# Fitting a minibinder to an Imm45 family immunity protein

How do you cover exposed aromatic rings and prolines without stranding the polar groups between them? That is the problem at this site on an Imm45 family immunity protein from Acinetobacter. Rings generally like to be shielded from water, while a polar group that loses its water needs a replacement hydrogen bond.

Target sequence: MNWSKLVDNPNIRIQRGMLFKFEKKYPFKEEVIMMTCEEGFNPFGLGLISLTGAQAGDNMYTLFPNEATRNGLMSKSLIENWNEWVYPNCNINEVMIHEGLSAHEL

Starting binder, 78 residues: SEKIMRIYNMAVDLTRERVDDDLYYKVKNLGMSFKAFKNIVYEKVFDELWEKVKDEVNEEELYQIIDVAAFEVHRHIR

Backbone model:
Amino acid sequence: MNWSKLVDNPNIRIQRGMLFKFEKKYPFKEEVIMMTCEEGFNPFGLGLISLTGAQAGDNMYTLFPNEATRNGLMSKSLIENWNEWVYPNCNINEVMIHEGLSAHEL
Amino acid sequence: SEKIMRIYNMAVDLTRERVDDDLYYKVKNLGMSFKAFKNIVYEKVFDELWEKVKDEVNEEELYQIIDVAAFEVHRHIR
Repeated sequence: MNWSKLVDNPNIRIQRGMLFKFEKKYPFKEEVIMMTCEEGFNPFGLGLISLTGAQAGDNMYTLFPNEATRNGLMSKSLIENWNEWVYPNCNINEVMIHEGLSAHEL
Repeated sequence: SEKIMRIYNMAVDLTRERVDDDLYYKVKNLGMSFKAFKNIVYEKVFDELWEKVKDEVNEEELYQIIDVAAFEVHRHIR
């Protein structure tokens, strides 16, 4: 599956392995890719790890609030809260989503 | 740029310095939102940073730099 706009997919469940691509705006103009990851012993633990840029391979970049993931995180909720949870001052219409890479795509 | 990175690092350092135990607890244990946190950070750091960097950036640029610095601090606490 190819990249599509996150805002064009408001009714999907956000699952581990899904990818997001967006541009950090002023003061740092850098396109980044992040992957949805589960947090070990937290049954609601879901967040993003950075795959590119200066923070690639660091610890979990951010965790979504447990109240948002308790019954599964829907993309509409992520769309509404992107600037609160992931990165401030983003244009949500520029955020891209991918269901996850397979080995043949690399 | 080197200028913007330097100002950003100043903002991160000052923000960390101004997070007292009460604010830390509110973010870490009480789930204070980034929006609420950044408004407190503006109150605590804007004037001092502005006096140091007003010849290098305008007010809007400094608020945007503080936004990113506050976000960095908030995400590492929560």

All structures and outcomes here are computed, and none has been confirmed by experiment. Each round modifies the baseline, meaning the best design so far.

At the start, binder helix 1 lies against target P27 and F28, and helix 3 meets target E84. Helix 4 spans target Y26 to F28, W85 to N89, and Y61.

## Round 1: S33L and F34N

If S33L and F34N go in together, the predicted verdict is weaker binding. Binder L33, in the loop before helix 3, rests on target E84, which serine only grazed. N34 keeps the backbone hydrogen bond to E84 but gives up the phenylalanine's packing against target E84 and P88. The missing ring may outweigh the new loop contact, though the two changes aren't separated here.

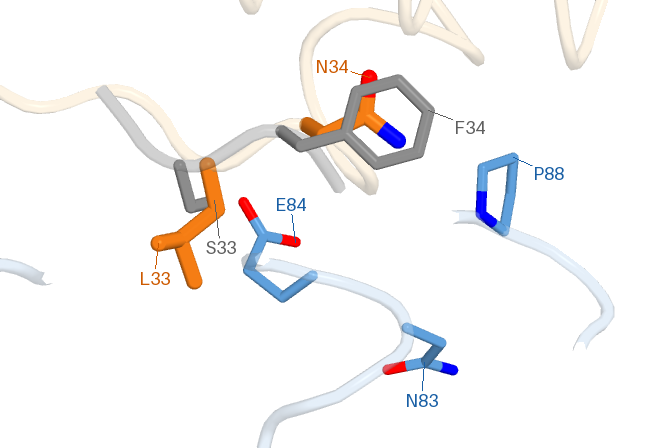
S33L and F34N near target N83, E84 and P88, with old side chains gray, new ones orange and target residues blue. Throughout, dashed lines are the polar contacts of just the one model drawn; only those that persist from model to model count as bonds in the text.

## Round 2: K35E and E61Y

Predicted affinity with K35E and E61Y declines from the baseline. Binder position 35 in helix 3 still bonds through its backbone to target E84, and binder position 61 in helix 4 still touches target Y26. The contacts don't explain the drop, although placing a carboxylate near target E84 could cause repulsion.

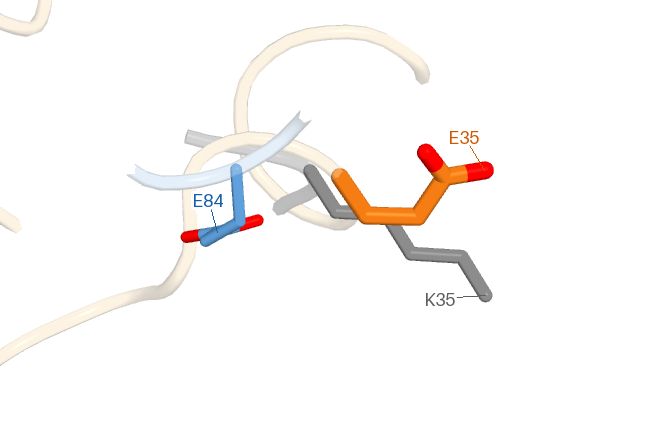
K35E beside target E84.

## Round 3: M5Q and E59K

Think of M5Q with E59K as an upgrade to modelled binding. In helix 1, glutamine sits against target F28 as methionine did, while F28 gains contact with binder I4 and loses it with binder V68. Position 59 in helix 4 has no lasting target contact before or after. Repacking or the altered charge could be responsible, and both changes enter the baseline.

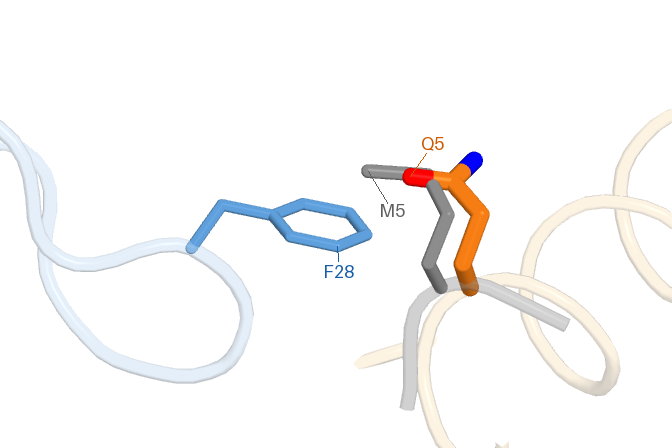
M5Q beside target F28.

## Round 4: F71L

The F71L variant is predicted to be a far weaker binder than the baseline. From helix 4, the phenylalanine nestles among target Y61, W85, V86, Y87 and P88, a patch that leucine only skims. Binder F34 and K35 also lose their backbone bonds to target E84. Hydrophobicity alone seems insufficient without the ring's reach and flat face.

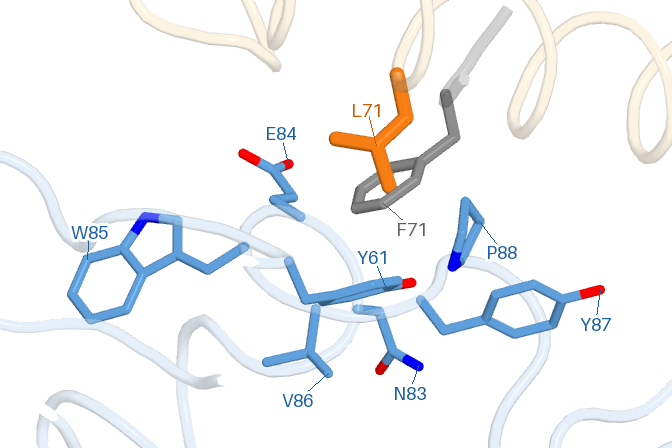
F71L with target Y61 and N83 through P88.

## Round 5: R75E

What R75E does to computed binding is reduce it sharply. The helix 4 arginine lies along target Y61 and hydrogen-bonds to its backbone. Glutamate bonds to target T62 instead, and the links from binder D67 to target N89 and from binder R78 to target W85 disappear. A shorter, acidic side chain probably cannot stand in for a long hydrogen-bond donor.

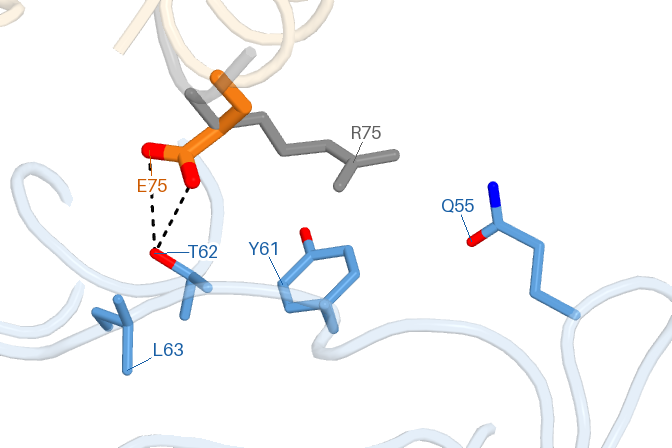
R75E near target Q55, Y61, T62 and L63.

## Round 6: R78Q

Introduce R78Q and binding is expected to suffer. The binder's terminal arginine hydrogen-bonds to target T62 and the backbone of target W85, whereas glutamine merely brushes T62 and L63. Binder D67 also lets go of target N89. Glutamine can donate hydrogen bonds, but is presumably too short to bridge this gap.

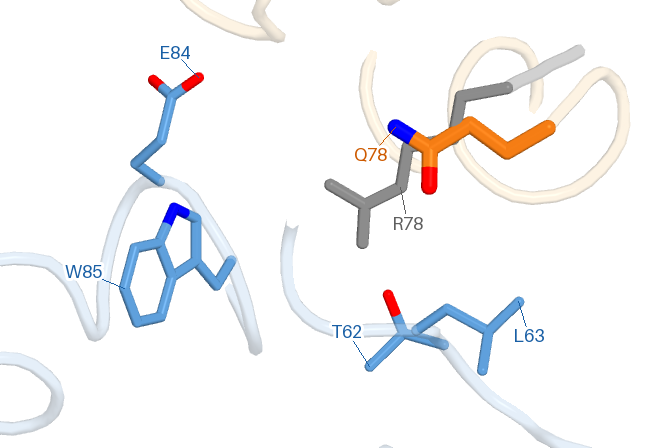
R78Q with target T62, L63, E84 and W85.

## Round 7: F34K

For F34K, the affinity forecast is a steep decline. Lysine finds a hydrogen bond to target T62 and leans on target E84, but the packing on target P88 goes, along with the backbone bonds from binder positions 34 and 35 to E84. This suggests that the ring helps seat helix 3 in a way that a new polar contact cannot replace.

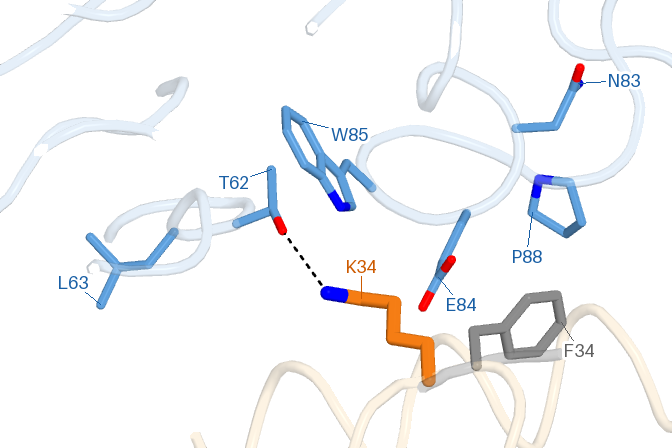
F34K among target T62, L63, N83, E84, W85 and P88.

## Round 8: F71Y and R75F

Read F71Y with R75F as a major downgrade to predicted binding. The variant has no reliable placement on the target, so its contacts can't be described. Tyrosine adds a hydroxyl where F71 met the target's ring-rich patch, and phenylalanine cannot make arginine's side-chain bond to target Y61. Either could be costly.

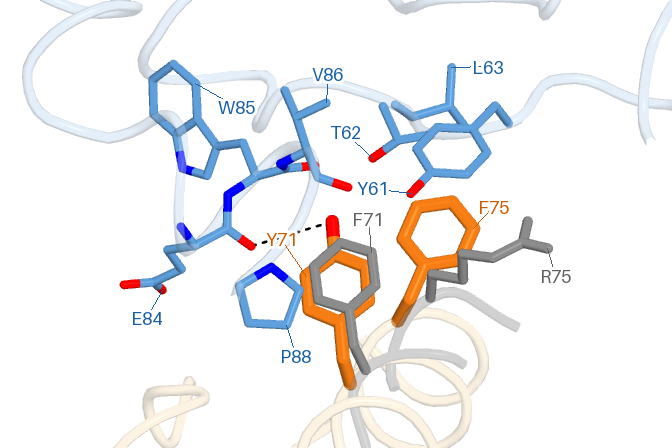
F71Y and R75F near target Y61 to L63, E84 to V86, and P88.

## Round 9: Y8E and I65L

The variant carrying Y8E and I65L is modelled as a much weaker binder, again without a trustworthy pose. In the baseline, Y8 in helix 1 covers target F28, and I65 in helix 4 covers target P27. A charge beside F28 is a plausible culprit, but leucine's different branching may matter too.

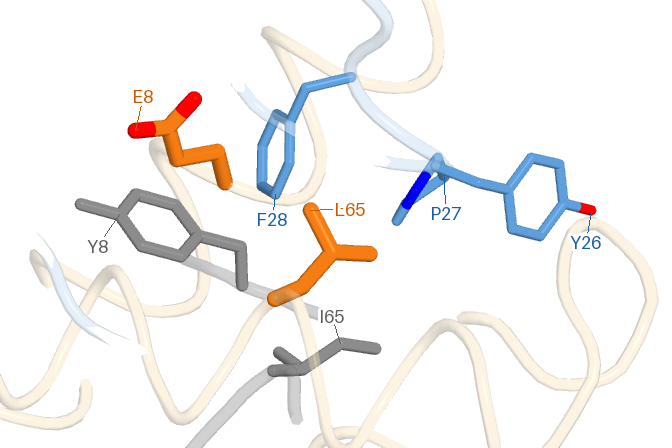
Y8E and I65L by target Y26, P27 and F28.

## Round 10: S33T

What S33T does to predicted binding is improve it greatly. Serine hardly reaches target E84, while threonine packs against it, with no other contacts gained or lost. The added methyl group probably fills a small gap while preserving the hydroxyl. Leucine also reached E84 in round 1, but came with F34N, so its own effect is unknown. T33 joins the baseline.

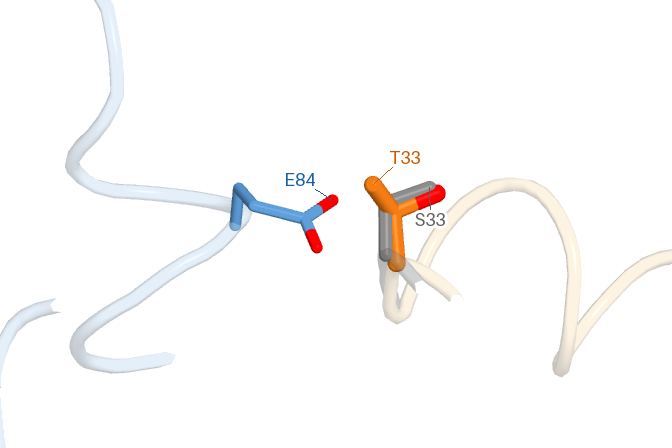
S33T beside target E84.

## Round 11: Y8F and F34L

With Y8F and F34L introduced, the computed verdict is severe impairment. Binder F8 still covers target F28. L34 touches target E84 instead of P88, the helix 3 backbone bonds to E84 vanish, and binder T33 loses its packing. The disruption clusters around position 34, which points to F34L without clearing Y8F.

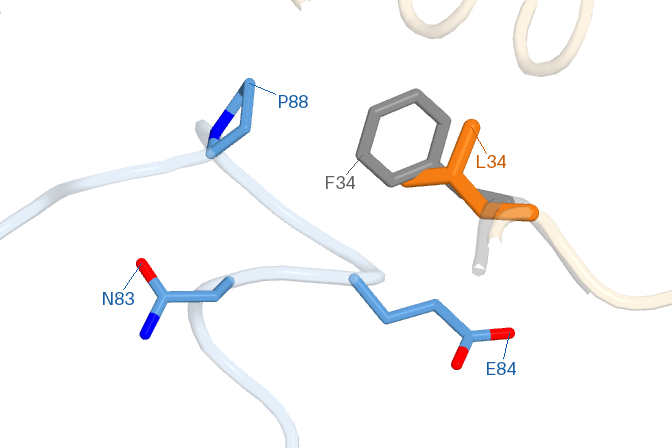
F34L near target N83, E84 and P88.

## Round 12: E61S and D67F

Expected affinity for E61S with D67F falls far below the baseline. Binder S61 stays in touch with target Y26. Further along helix 4, F67 trades aspartate's hydrogen bond to target N89 for packing on P88 and N89, while binder T33 and K35 lose their hold on target E84. The bulky ring may nudge the binder out of position.

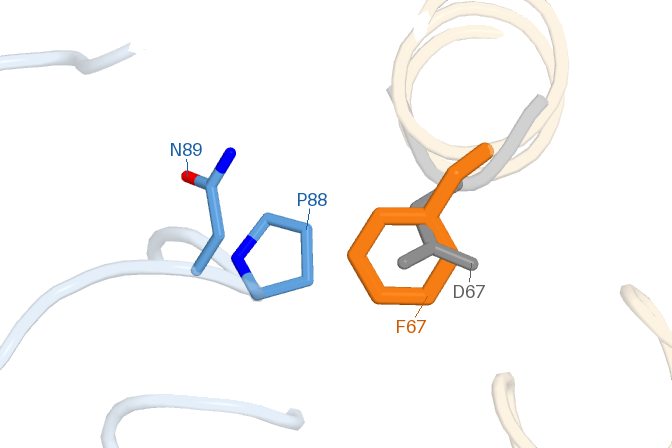
D67F beside target P88 and N89.

## Round 13: R78I

Think of R78I as a downgrade to modelled binding. Isoleucine makes only glancing contact with target T62 and L63, and the hydrogen bonds to target T62 and W85 are gone. Taken with round 6, this suggests that the position needs both length and donor groups.

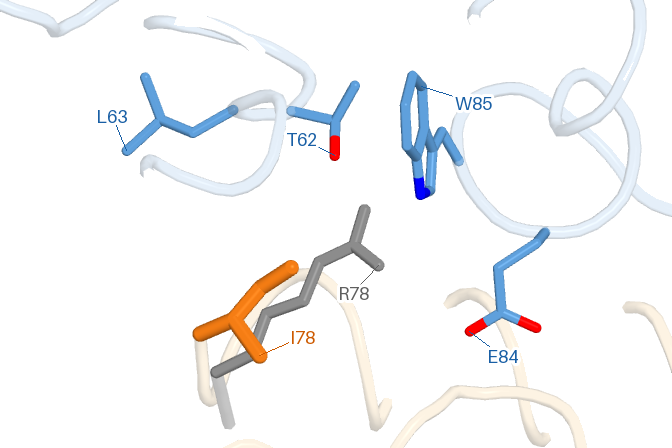
R78I with target T62, L63, E84 and W85.

## Round 14: R75Y and R78L

The R75Y and R78L variant is predicted to bind far more weakly, and no dependable complex emerges. It removes the arginines that bonded to target Y61, T62 and W85, which likely leaves this end of the binder unanchored.

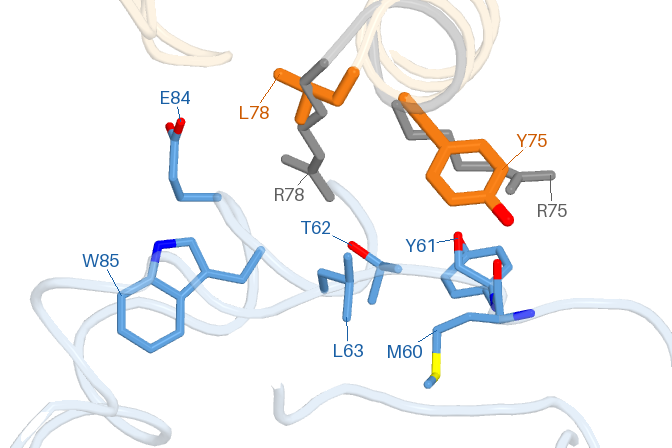
R75Y and R78L, laid onto the earlier design's pose, near target M60 to L63, E84 and W85.

## Round 15: F34Y and D67N

What F34Y and D67N do to computed binding is cut it heavily. Binder Y34 keeps the backbone bond to target E84 and the packing on target P88. N67 loses the hydrogen bond to target N89 and scarcely meets that loop. Losing the charged acceptor is the more visible explanation, though the tyrosine hydroxyl could contribute.

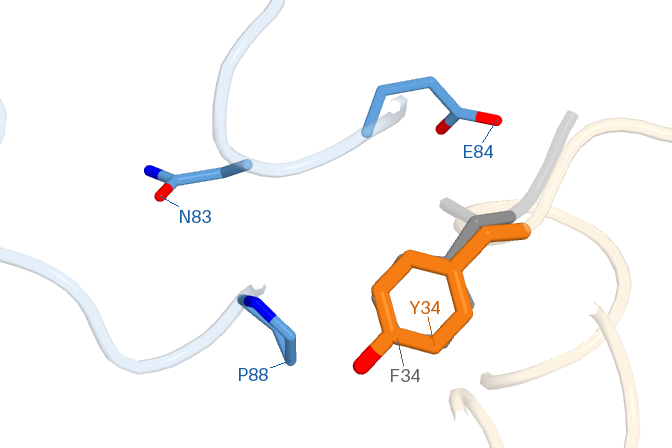
F34Y near target N83, E84 and P88.

## Round 16: Q64V and R78Y

If Q64V and R78Y are introduced, the prediction is poorer binding. In helix 4, V64 leaves target Y26 for K25, P27 and F28, and nearby contacts reshuffle, including a new hydrogen bond from binder E61 to target Y26. Y78 has no stable target contact. The loss of arginine's bonds could account for the decline, as in rounds 6 and 13.

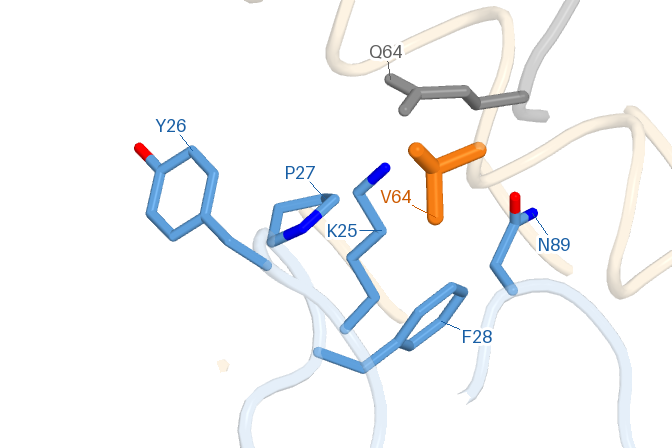
Q64V with target K25 to F28 and N89.

## The resulting design

The best design carries M5Q, E59K and S33T. It is predicted to bind far better than the start, with a confidently modelled interface.

Final sequence: SEKIQRIYNMAVDLTRERVDDDLYYKVKNLGMTFKAFKNIVYEKVFDELWEKVKDEVNKEELYQIIDVAAFEVHRHIR

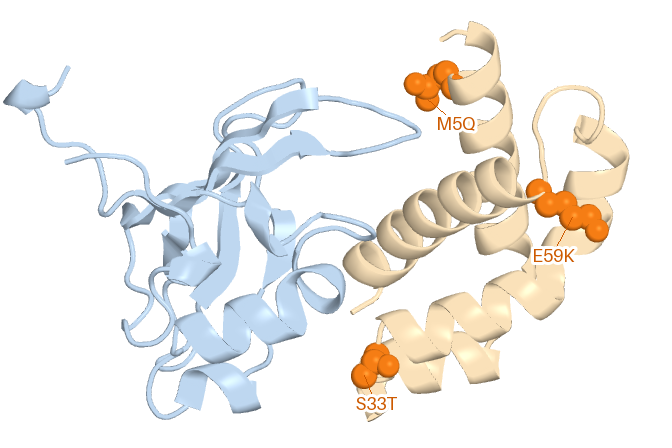
The final complex, with the target pale blue, the binder pale orange and side chains that differ from the start as orange spheres.

## What this target wants

The predictions favor phenylalanine at binder positions 34 and 71, against target P88 and the W85 to P88 stretch respectively, with threonine at 33 packing on target E84. They also favor arginine at 75 and 78, long enough to hydrogen-bond to target T62 and the backbones of target Y61 and W85. Single changes support each of these preferences.

Paired changes give less certain support for keeping binder D67 opposite target N89, K35 near target E84, and Y8 and I65 over target F28 and P27. Binder Q5 and K59 are supported only as a pair.

For predicted binding, avoid replacing the rings at 34 and 71 with aliphatic or polar side chains, or swapping either arginine for something shorter, acidic or hydrophobic. Be wary, too, of any new contact that comes at the cost of the helix 3 backbone bonds to target E84.